Scientist: What is the target, and where does the antibody sit on it?

Colleague: It is an ArsR/SmtB family transcription factor from the Bacillus cereus group. The site is mostly helix and loop, with hydrophobic patches among acidic side chains. All structures and outcomes here are computed, and none has been checked by experiment.

Scientist: The target sequence is MKGKEKKMNTKGSNIKVAIEDLEMIRTLSHPVRMQIAVELTLHTEYHVADLMGILDLPQADVSTALKYLRGKNIVAFRQEGQRRYYRLNNEKIRKIVEILI

The starting Fv is VH: EVKLEESGGGLVQPGGSMKLSCVASRFDLKYYTINWVRQSPEKGLEWVAQIRKISLNYATHYAESVKGRFTISRDDSKSSVYLQMNNLRAEDTGIYYCTGGAFDNWGQGTLVTVSA VL: DIVMTQAAPSVPVTPGESVSISCRSSKSLEDYFYGDALYWFLQRPGQSPQLLIYRATNRLSGVPDRFSGSGSGTAFTLRISRVEAEDVGVYYCMQNKEVPLTFGAGTKLELK

Backbone model:
Amino acid sequence: MKGKEKKMNTKGSNIKVAIEDLEMIRTLSHPVRMQIAVELTLHTEYHVADLMGILDLPQADVSTALKYLRGKNIVAFRQEGQRRYYRLNNEKIRKIVEILI
Amino acid sequence: EVKLEESGGGLVQPGGSMKLSCVASRFDLKYYTINWVRQSPEKGLEWVAQIRKISLNYATHYAESVKGRFTISRDDSKSSVYLQMNNLRAEDTGIYYCTGGAFDNWGQGTLVTVSA
Amino acid sequence: DIVMTQAAPSVPVTPGESVSISCRSSKSLEDYFYGDALYWFLQRPGQSPQLLIYRATNRLSGVPDRFSGSGSGTAFTLRISRVEAEDVGVYYCMQNKEVPLTFGAGTKLELK
Repeated sequence: MKGKEKKMNTKGSNIKVAIEDLEMIRTLSHPVRMQIAVELTLHTEYHVADLMGILDLPQADVSTALKYLRGKNIVAFRQEGQRRYYRLNNEKIRKIVEILI
Repeated sequence: EVKLEESGGGLVQPGGSMKLSCVASRFDLKYYTINWVRQSPEKGLEWVAQIRKISLNYATHYAESVKGRFTISRDDSKSSVYLQMNNLRAEDTGIYYCTGGAFDNWGQGTLVTVSA
Repeated sequence: DIVMTQAAPSVPVTPGESVSISCRSSKSLEDYFYGDALYWFLQRPGQSPQLLIYRATNRLSGVPDRFSGSGSGTAFTLRISRVEAEDVGVYYCMQNKEVPLTFGAGTKLELK
């Protein structure tokens, strides 16, 4: 039998990126999702219709991107009547975006 | 739902002036680029003018056929975009639509007739 | 200026048939991030233009899936499978790559 898990340490350092952080990077490798993260770094919050204008995209595209980002806990919203106001909900993402712009 | 509604069309003599309005509802207009597009039997759909959103400094652009005669402007506090049309010609006759930068929302149009 | 060419001014069709409408641009409409800057509209008699396809291949929500867009660069196609009576009207392509924005002359879909 091979040397168990202990020999697997020869594959590099013991420092690993968390799966959540890897998924976060993968999530941002999409133009619309990245641009939403950028806009929410520059401005505290936006309604869906604001982002539609900012991105020049139909509602379905913006809503789908926001739903995906929310599912990854990258954005969150507050409800005010019938309107949802989205904000960035991840400090690592804010820092990454700040480095990139 | 984003909604746009045009008004201000009618009959005008050659050389006359007319001002069209496009009223927006259910969104903050300052984030939106707005276009005027007209339609005539001779030329089909023809883009006329554009006023860009706040992030692009509200820059304006015009079709060559209307440059110098038409002025697009906006008043975000009234959720409105305007098209001032001066020195009108017969070829300016048509239905005038306003539409956003994604082109997924169009008003019903307003008819402009330039006739002696 | 980018010239948009729709070679066929009209296409007669029988309900249930499939049809393709072509559009060519005089300059590449390629956009690396968001898809080619090509838009397809239907205008039914007496109505405003209605967006069907944006960024060359994206069907607008609420548009039937029998409509599809394809192509890239300078050549684009709108396909309508199993044409229905409500599909009659004029189909326009438009470029939004640069000002002035320009439309094709339109292709009229007519029932035989």

Numbering runs sequentially along each chain, and I'll call binder residues heavy or light, leaving target residues unprefixed. What do heavy L56N and Y58F do in CDR-H2?

Colleague: Neither old residue holds a steady target contact. The variant ranks better and becomes the working design. The new residues make no steady contact either, so the contacts don't explain the gain.

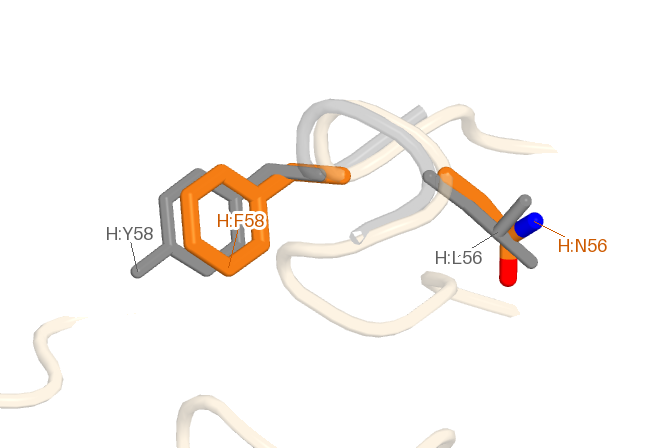
Heavy L56N and Y58F have no target residue near enough to draw; close-ups show old side chains gray, new ones orange and target residues blue. The close-ups each come from a single predicted structure, whose polar contacts are dashed; some don't hold up in repeat predictions, and the text doesn't count them.

Scientist: And heavy A102R with D104M, in CDR-H3?

Colleague: Heavy Ala102 rests against Asp56 and Leu57, and heavy Asp104 against Pro58. The pair is strongly disfavored by the calculation, which finds no reliable pose. Arginine may be too big for alanine's space, but either swap could be responsible.

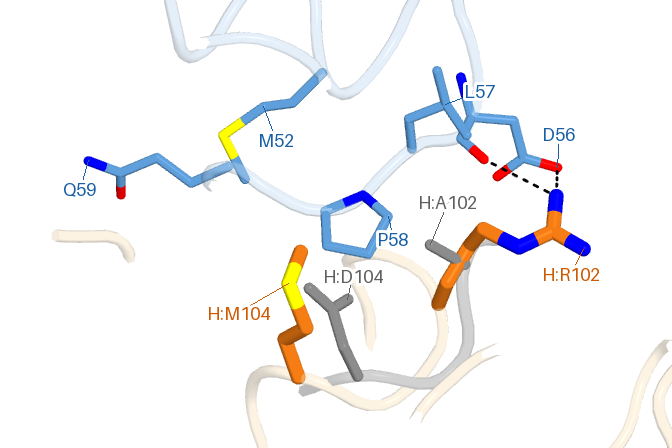
Heavy A102R and D104M are shown with Asp56, Leu57 and Pro58.

Scientist: What about heavy Y32E and T33G, in CDR-H1?

Colleague: Heavy Tyr32 hydrogen-bonds to the Ala49 backbone and lies against Ala49, Met52 and Gly53, while heavy Thr33 only grazes Asp56. Predicted affinity is far lower, and the binder's placement becomes uncertain. Trading a ring for a negative charge near an acidic surface is a plausible cause, though the glycine may contribute.

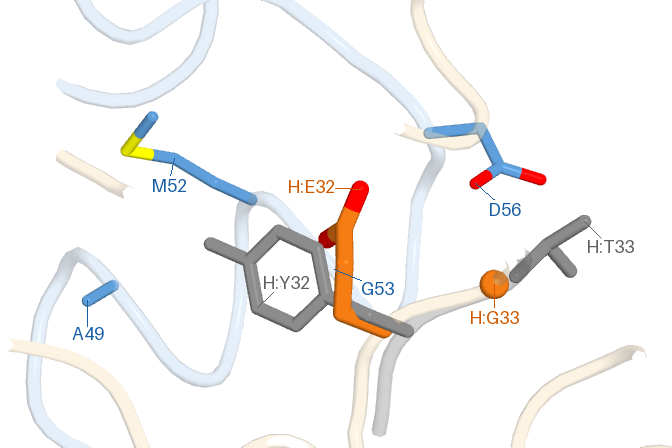
Heavy Y32E and T33G are overlaid on the working design's pose, near Ala49, Met52, Gly53 and Asp56.

Scientist: Suppose heavy A102N comes alone.

Colleague: That replaces the methyl touching Asp56 and Leu57, and it ranks far worse. Asparagine keeps those contacts and even adds a hydrogen bond to the Leu57 backbone. Presumably the bond cannot repay the cost of accommodating a larger, polar group.

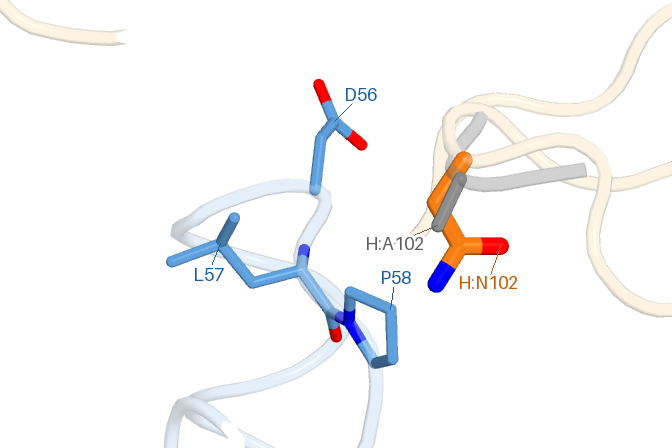
Heavy A102N is shown with Asp56, Leu57 and Pro58.

Scientist: How does heavy Y31H fare with light Y54V?

Colleague: Heavy Tyr31 covers Tyr46, Asp50 and Ile54. Light Tyr54, a framework residue, meets Pro58 and Asp61, hydrogen-bonding to the latter. The modelled interaction gets much weaker, with no dependable pose. Histidine is smaller and valine lacks both ring and hydroxyl, so either chain could be losing its hold.

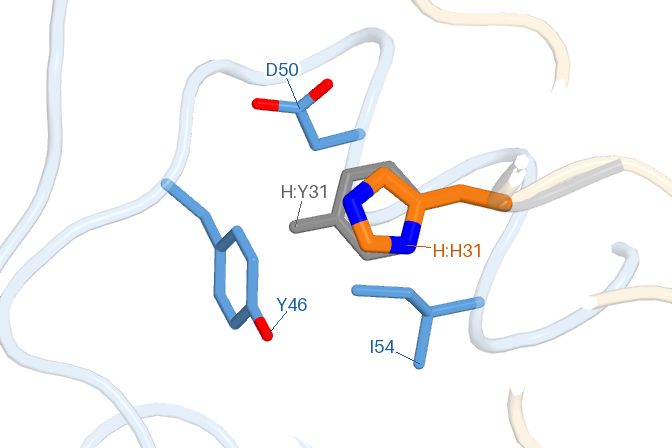
Heavy Y31H is shown with Tyr46, Asp50 and Ile54.

Scientist: And heavy A102S?

Colleague: This adds just a hydroxyl to the alanine beside Asp56 and Leu57. It is inferior by the score, though less so than asparagine. Serine touches the same residues, which suggests that polarity carries a cost here even in a small side chain.

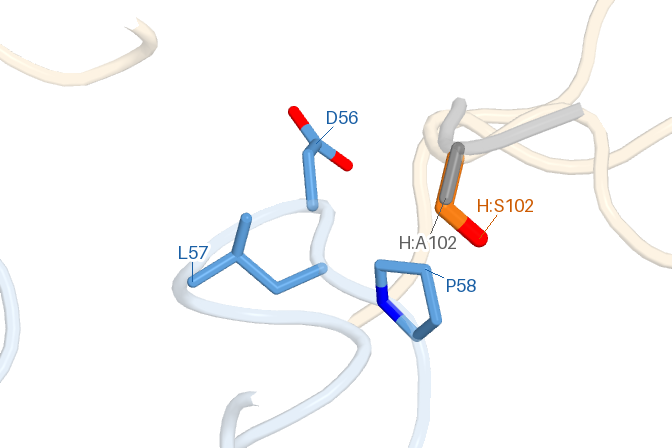
Heavy A102S is shown with Asp56, Leu57 and Pro58.

Scientist: What happens with heavy K53Y, in CDR-H2?

Colleague: The lysine forms a salt bridge with Asp56, hydrogen-bonds to the Gly53 and Ile54 backbones, and leans on Ile54. Predicted affinity is lower after the swap. Tyrosine retains the Ile54 interactions but loses the others. A positive charge probably suits this cluster of carbonyls and carboxylate better than a neutral ring.

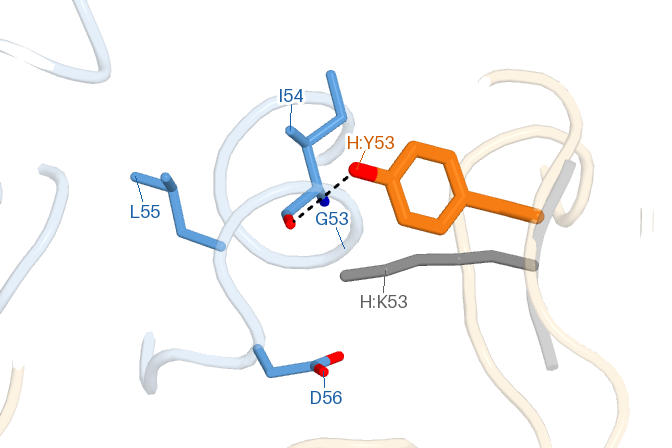
Heavy K53Y is shown with Gly53, Ile54, Leu55 and Asp56.

Scientist: Take heavy Y31F with Y32L.

Colleague: The first tyrosine contacts Tyr46, Asp50 and Ile54; the second contacts Ala49, Met52 and Gly53, with its bond to the Ala49 backbone. The calculation heavily disfavors this variant and cannot place it reliably. Both hydroxyls and one ring are gone, so hydrophobicity alone seems insufficient, although the swaps can't be separated.

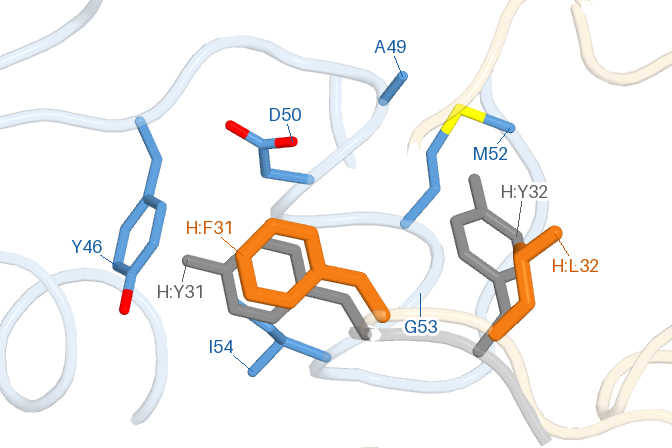
Heavy Y31F and Y32L are overlaid on the working design's pose, near Tyr46, Ala49, Asp50, Met52, Gly53 and Ile54.

Scientist: What about heavy A102V with light Y34L?

Colleague: The alanine sits on Asp56 and Leu57, and light Tyr34, in CDR-L1, spans Pro31, Val32 and Leu57. Together the swaps rank worse. Valine additionally reaches Pro58, while leucine keeps Val32 and Leu57 but lets go of Pro31. Crowding by valine or the missing ring could account for it.

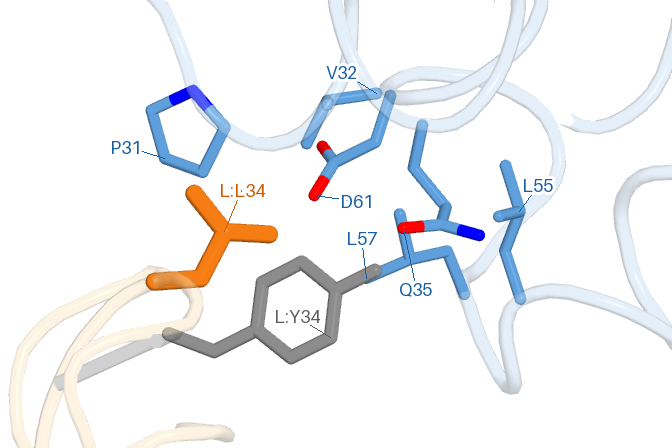
Light Y34L is shown with Pro31, Val32, Leu57 and Asp61.

Scientist: And heavy F27Y, in CDR-H1?

Colleague: The phenylalanine just brushes Ala49. The modelled interaction gets far weaker. Tyrosine has no steady target contact, but losing so faint a touch hardly explains the drop. Perhaps the hydroxyl disturbs the loop's own packing.

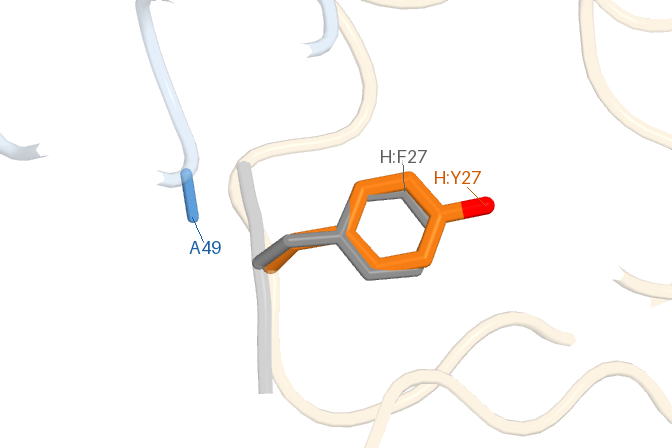
Heavy F27Y is shown with Ala49.

Scientist: What if heavy F58Y restores that tyrosine, alongside light D31E in CDR-L1?

Colleague: Neither current residue touches the target consistently. The ranking is about the same, so the working design stays. The replacements also lack steady contacts, and light Tyr34 gains a hydrogen bond to Asp61 without evident benefit.

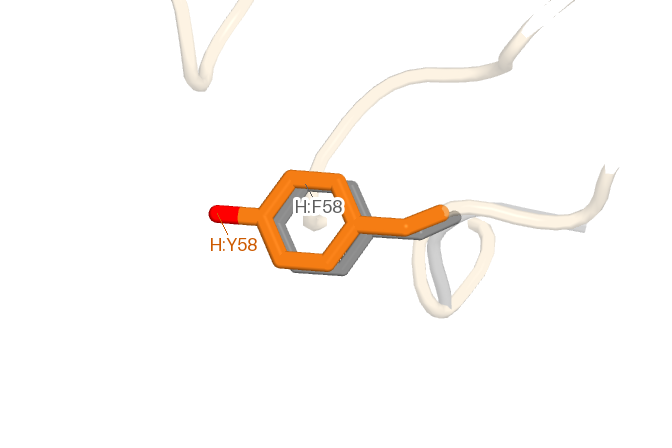
Heavy F58Y is shown with no target residue near enough to draw.

Scientist: And light F33Y, in the same light-chain loop?

Colleague: The phenylalanine lies against Pro31. Predicted affinity is essentially unchanged, and the swap isn't kept. Tyrosine makes the same contact, while light Tyr34 loses Val32. The ring probably does the work, whichever residue supplies it.

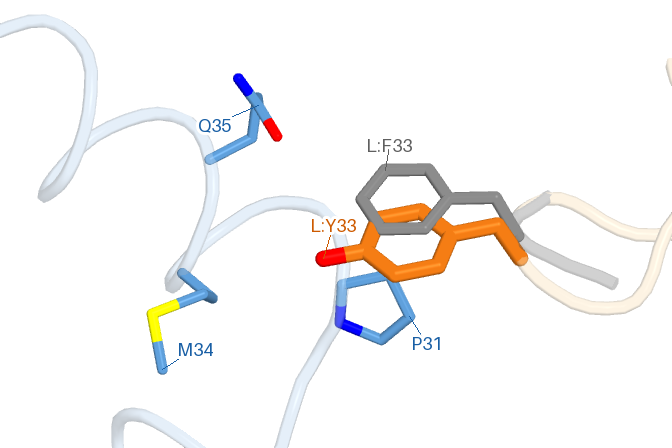
Light F33Y is shown with Pro31, Met34 and Gln35.

Scientist: How about heavy T33R with light D31E?

Colleague: The threonine scarcely reaches Asp56, and the aspartate has no steady partner. This variant is superior by the score, and both swaps join the working design. Arginine lies against Asp56 and forms a salt bridge, while light Glu31 still has no steady contact. Elsewhere, heavy Val2 meets Met52 and light Tyr34 bonds to Asp61. The salt bridge is the likeliest reason, since light D31E was in a neutral pair earlier, but arginine is not tested alone.

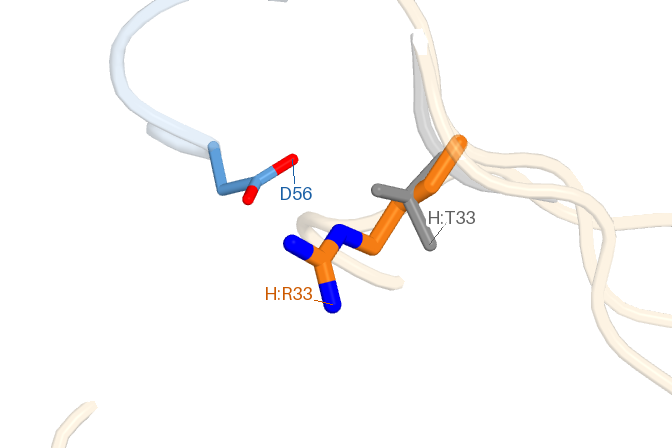
Heavy T33R is shown with Asp56.

Scientist: What does heavy Y32W do?

Colleague: It replaces the tyrosine that bonds to the Ala49 backbone and contacts Ala49, Met52 and Gly53. The modelled interaction gets stronger, so it is carried forward. Tryptophan preserves the bond and the Met52 and Gly53 packing, and heavy Tyr31 gains a backbone-to-backbone hydrogen bond with Ile54. The heavy Val2 contact and light Tyr34's bond to Asp61 disappear. A broader ring that still donates a hydrogen bond may seat the loop better, whereas glutamate and leucine offer neither feature.

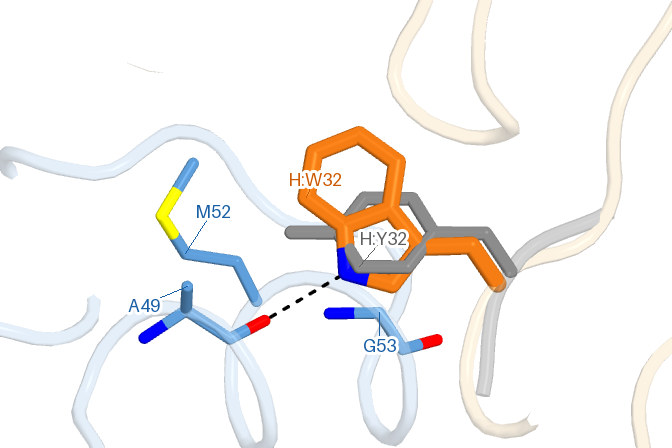
Heavy Y32W is shown with Ala49, Met52 and Gly53.

Scientist: And heavy R33G with light Y54E?

Colleague: The arginine pairs with Asp56, and the tyrosine contacts Pro58 and bonds to Asp61. The variant ranks far worse. Glycine has no steady contact, and glutamate keeps Pro58 but brings negative charge close to Asp61. Heavy Lys53 picks up packing against Ile54, but light Phe33 loses Gln35 and light Tyr34 loses Val32 and Leu57. Lost attraction and new repulsion probably both count.

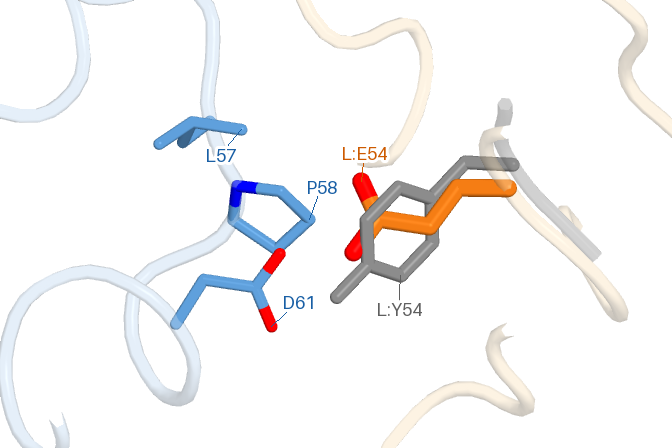
Light Y54E is shown with Leu57, Pro58 and Asp61.

Scientist: Which design is best overall?

Colleague: The one carrying heavy Y32W, T33R, L56N and Y58F, plus light D31E. It ranks far better than the start, and its interface is predicted with confidence. Its sequence is VH: EVKLEESGGGLVQPGGSMKLSCVASRFDLKYWRINWVRQSPEKGLEWVAQIRKISNNFATHYAESVKGRFTISRDDSKSSVYLQMNNLRAEDTGIYYCTGGAFDNWGQGTLVTVSA VL: DIVMTQAAPSVPVTPGESVSISCRSSKSLEEYFYGDALYWFLQRPGQSPQLLIYRATNRLSGVPDRFSGSGSGTAFTLRISRVEAEDVGVYYCMQNKEVPLTFGAGTKLELK

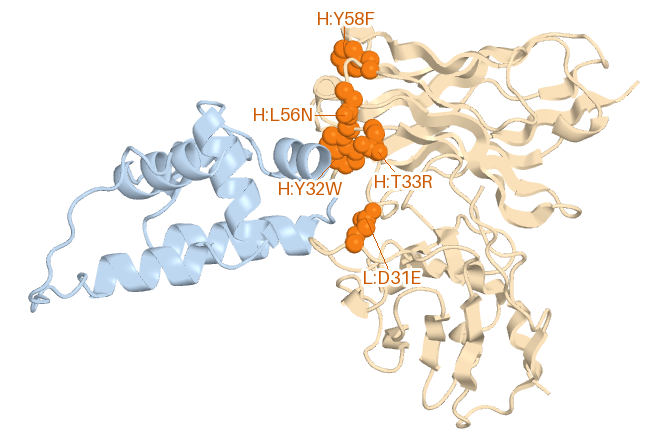
The final complex shows the target in pale blue, the binder in pale orange and side chains changed from the start as orange spheres.

Scientist: So what does this target want from a binder?

Colleague: The predictions favor positive charge around Asp56, from heavy Lys53 and probably heavy Arg33. They favor a large aromatic hydrogen-bond donor at heavy 32, over Met52 and Gly53, and small, nonpolar alanine at heavy 102, against Asp56 and Leu57.

Rings carry much of the rest: heavy Tyr31 on Tyr46, Asp50 and Ile54, light Tyr34 on Pro31, Val32 and Leu57, and light Tyr54 on Pro58 and Asp61. The evidence for those comes from paired swaps, so it is less certain. Light 33 accepts phenylalanine or tyrosine against Pro31.

The predictions argue against bulk or polarity at heavy 102, tyrosine in place of heavy Phe27 or Lys53, and variants that trade the interface rings for aliphatic or acidic side chains.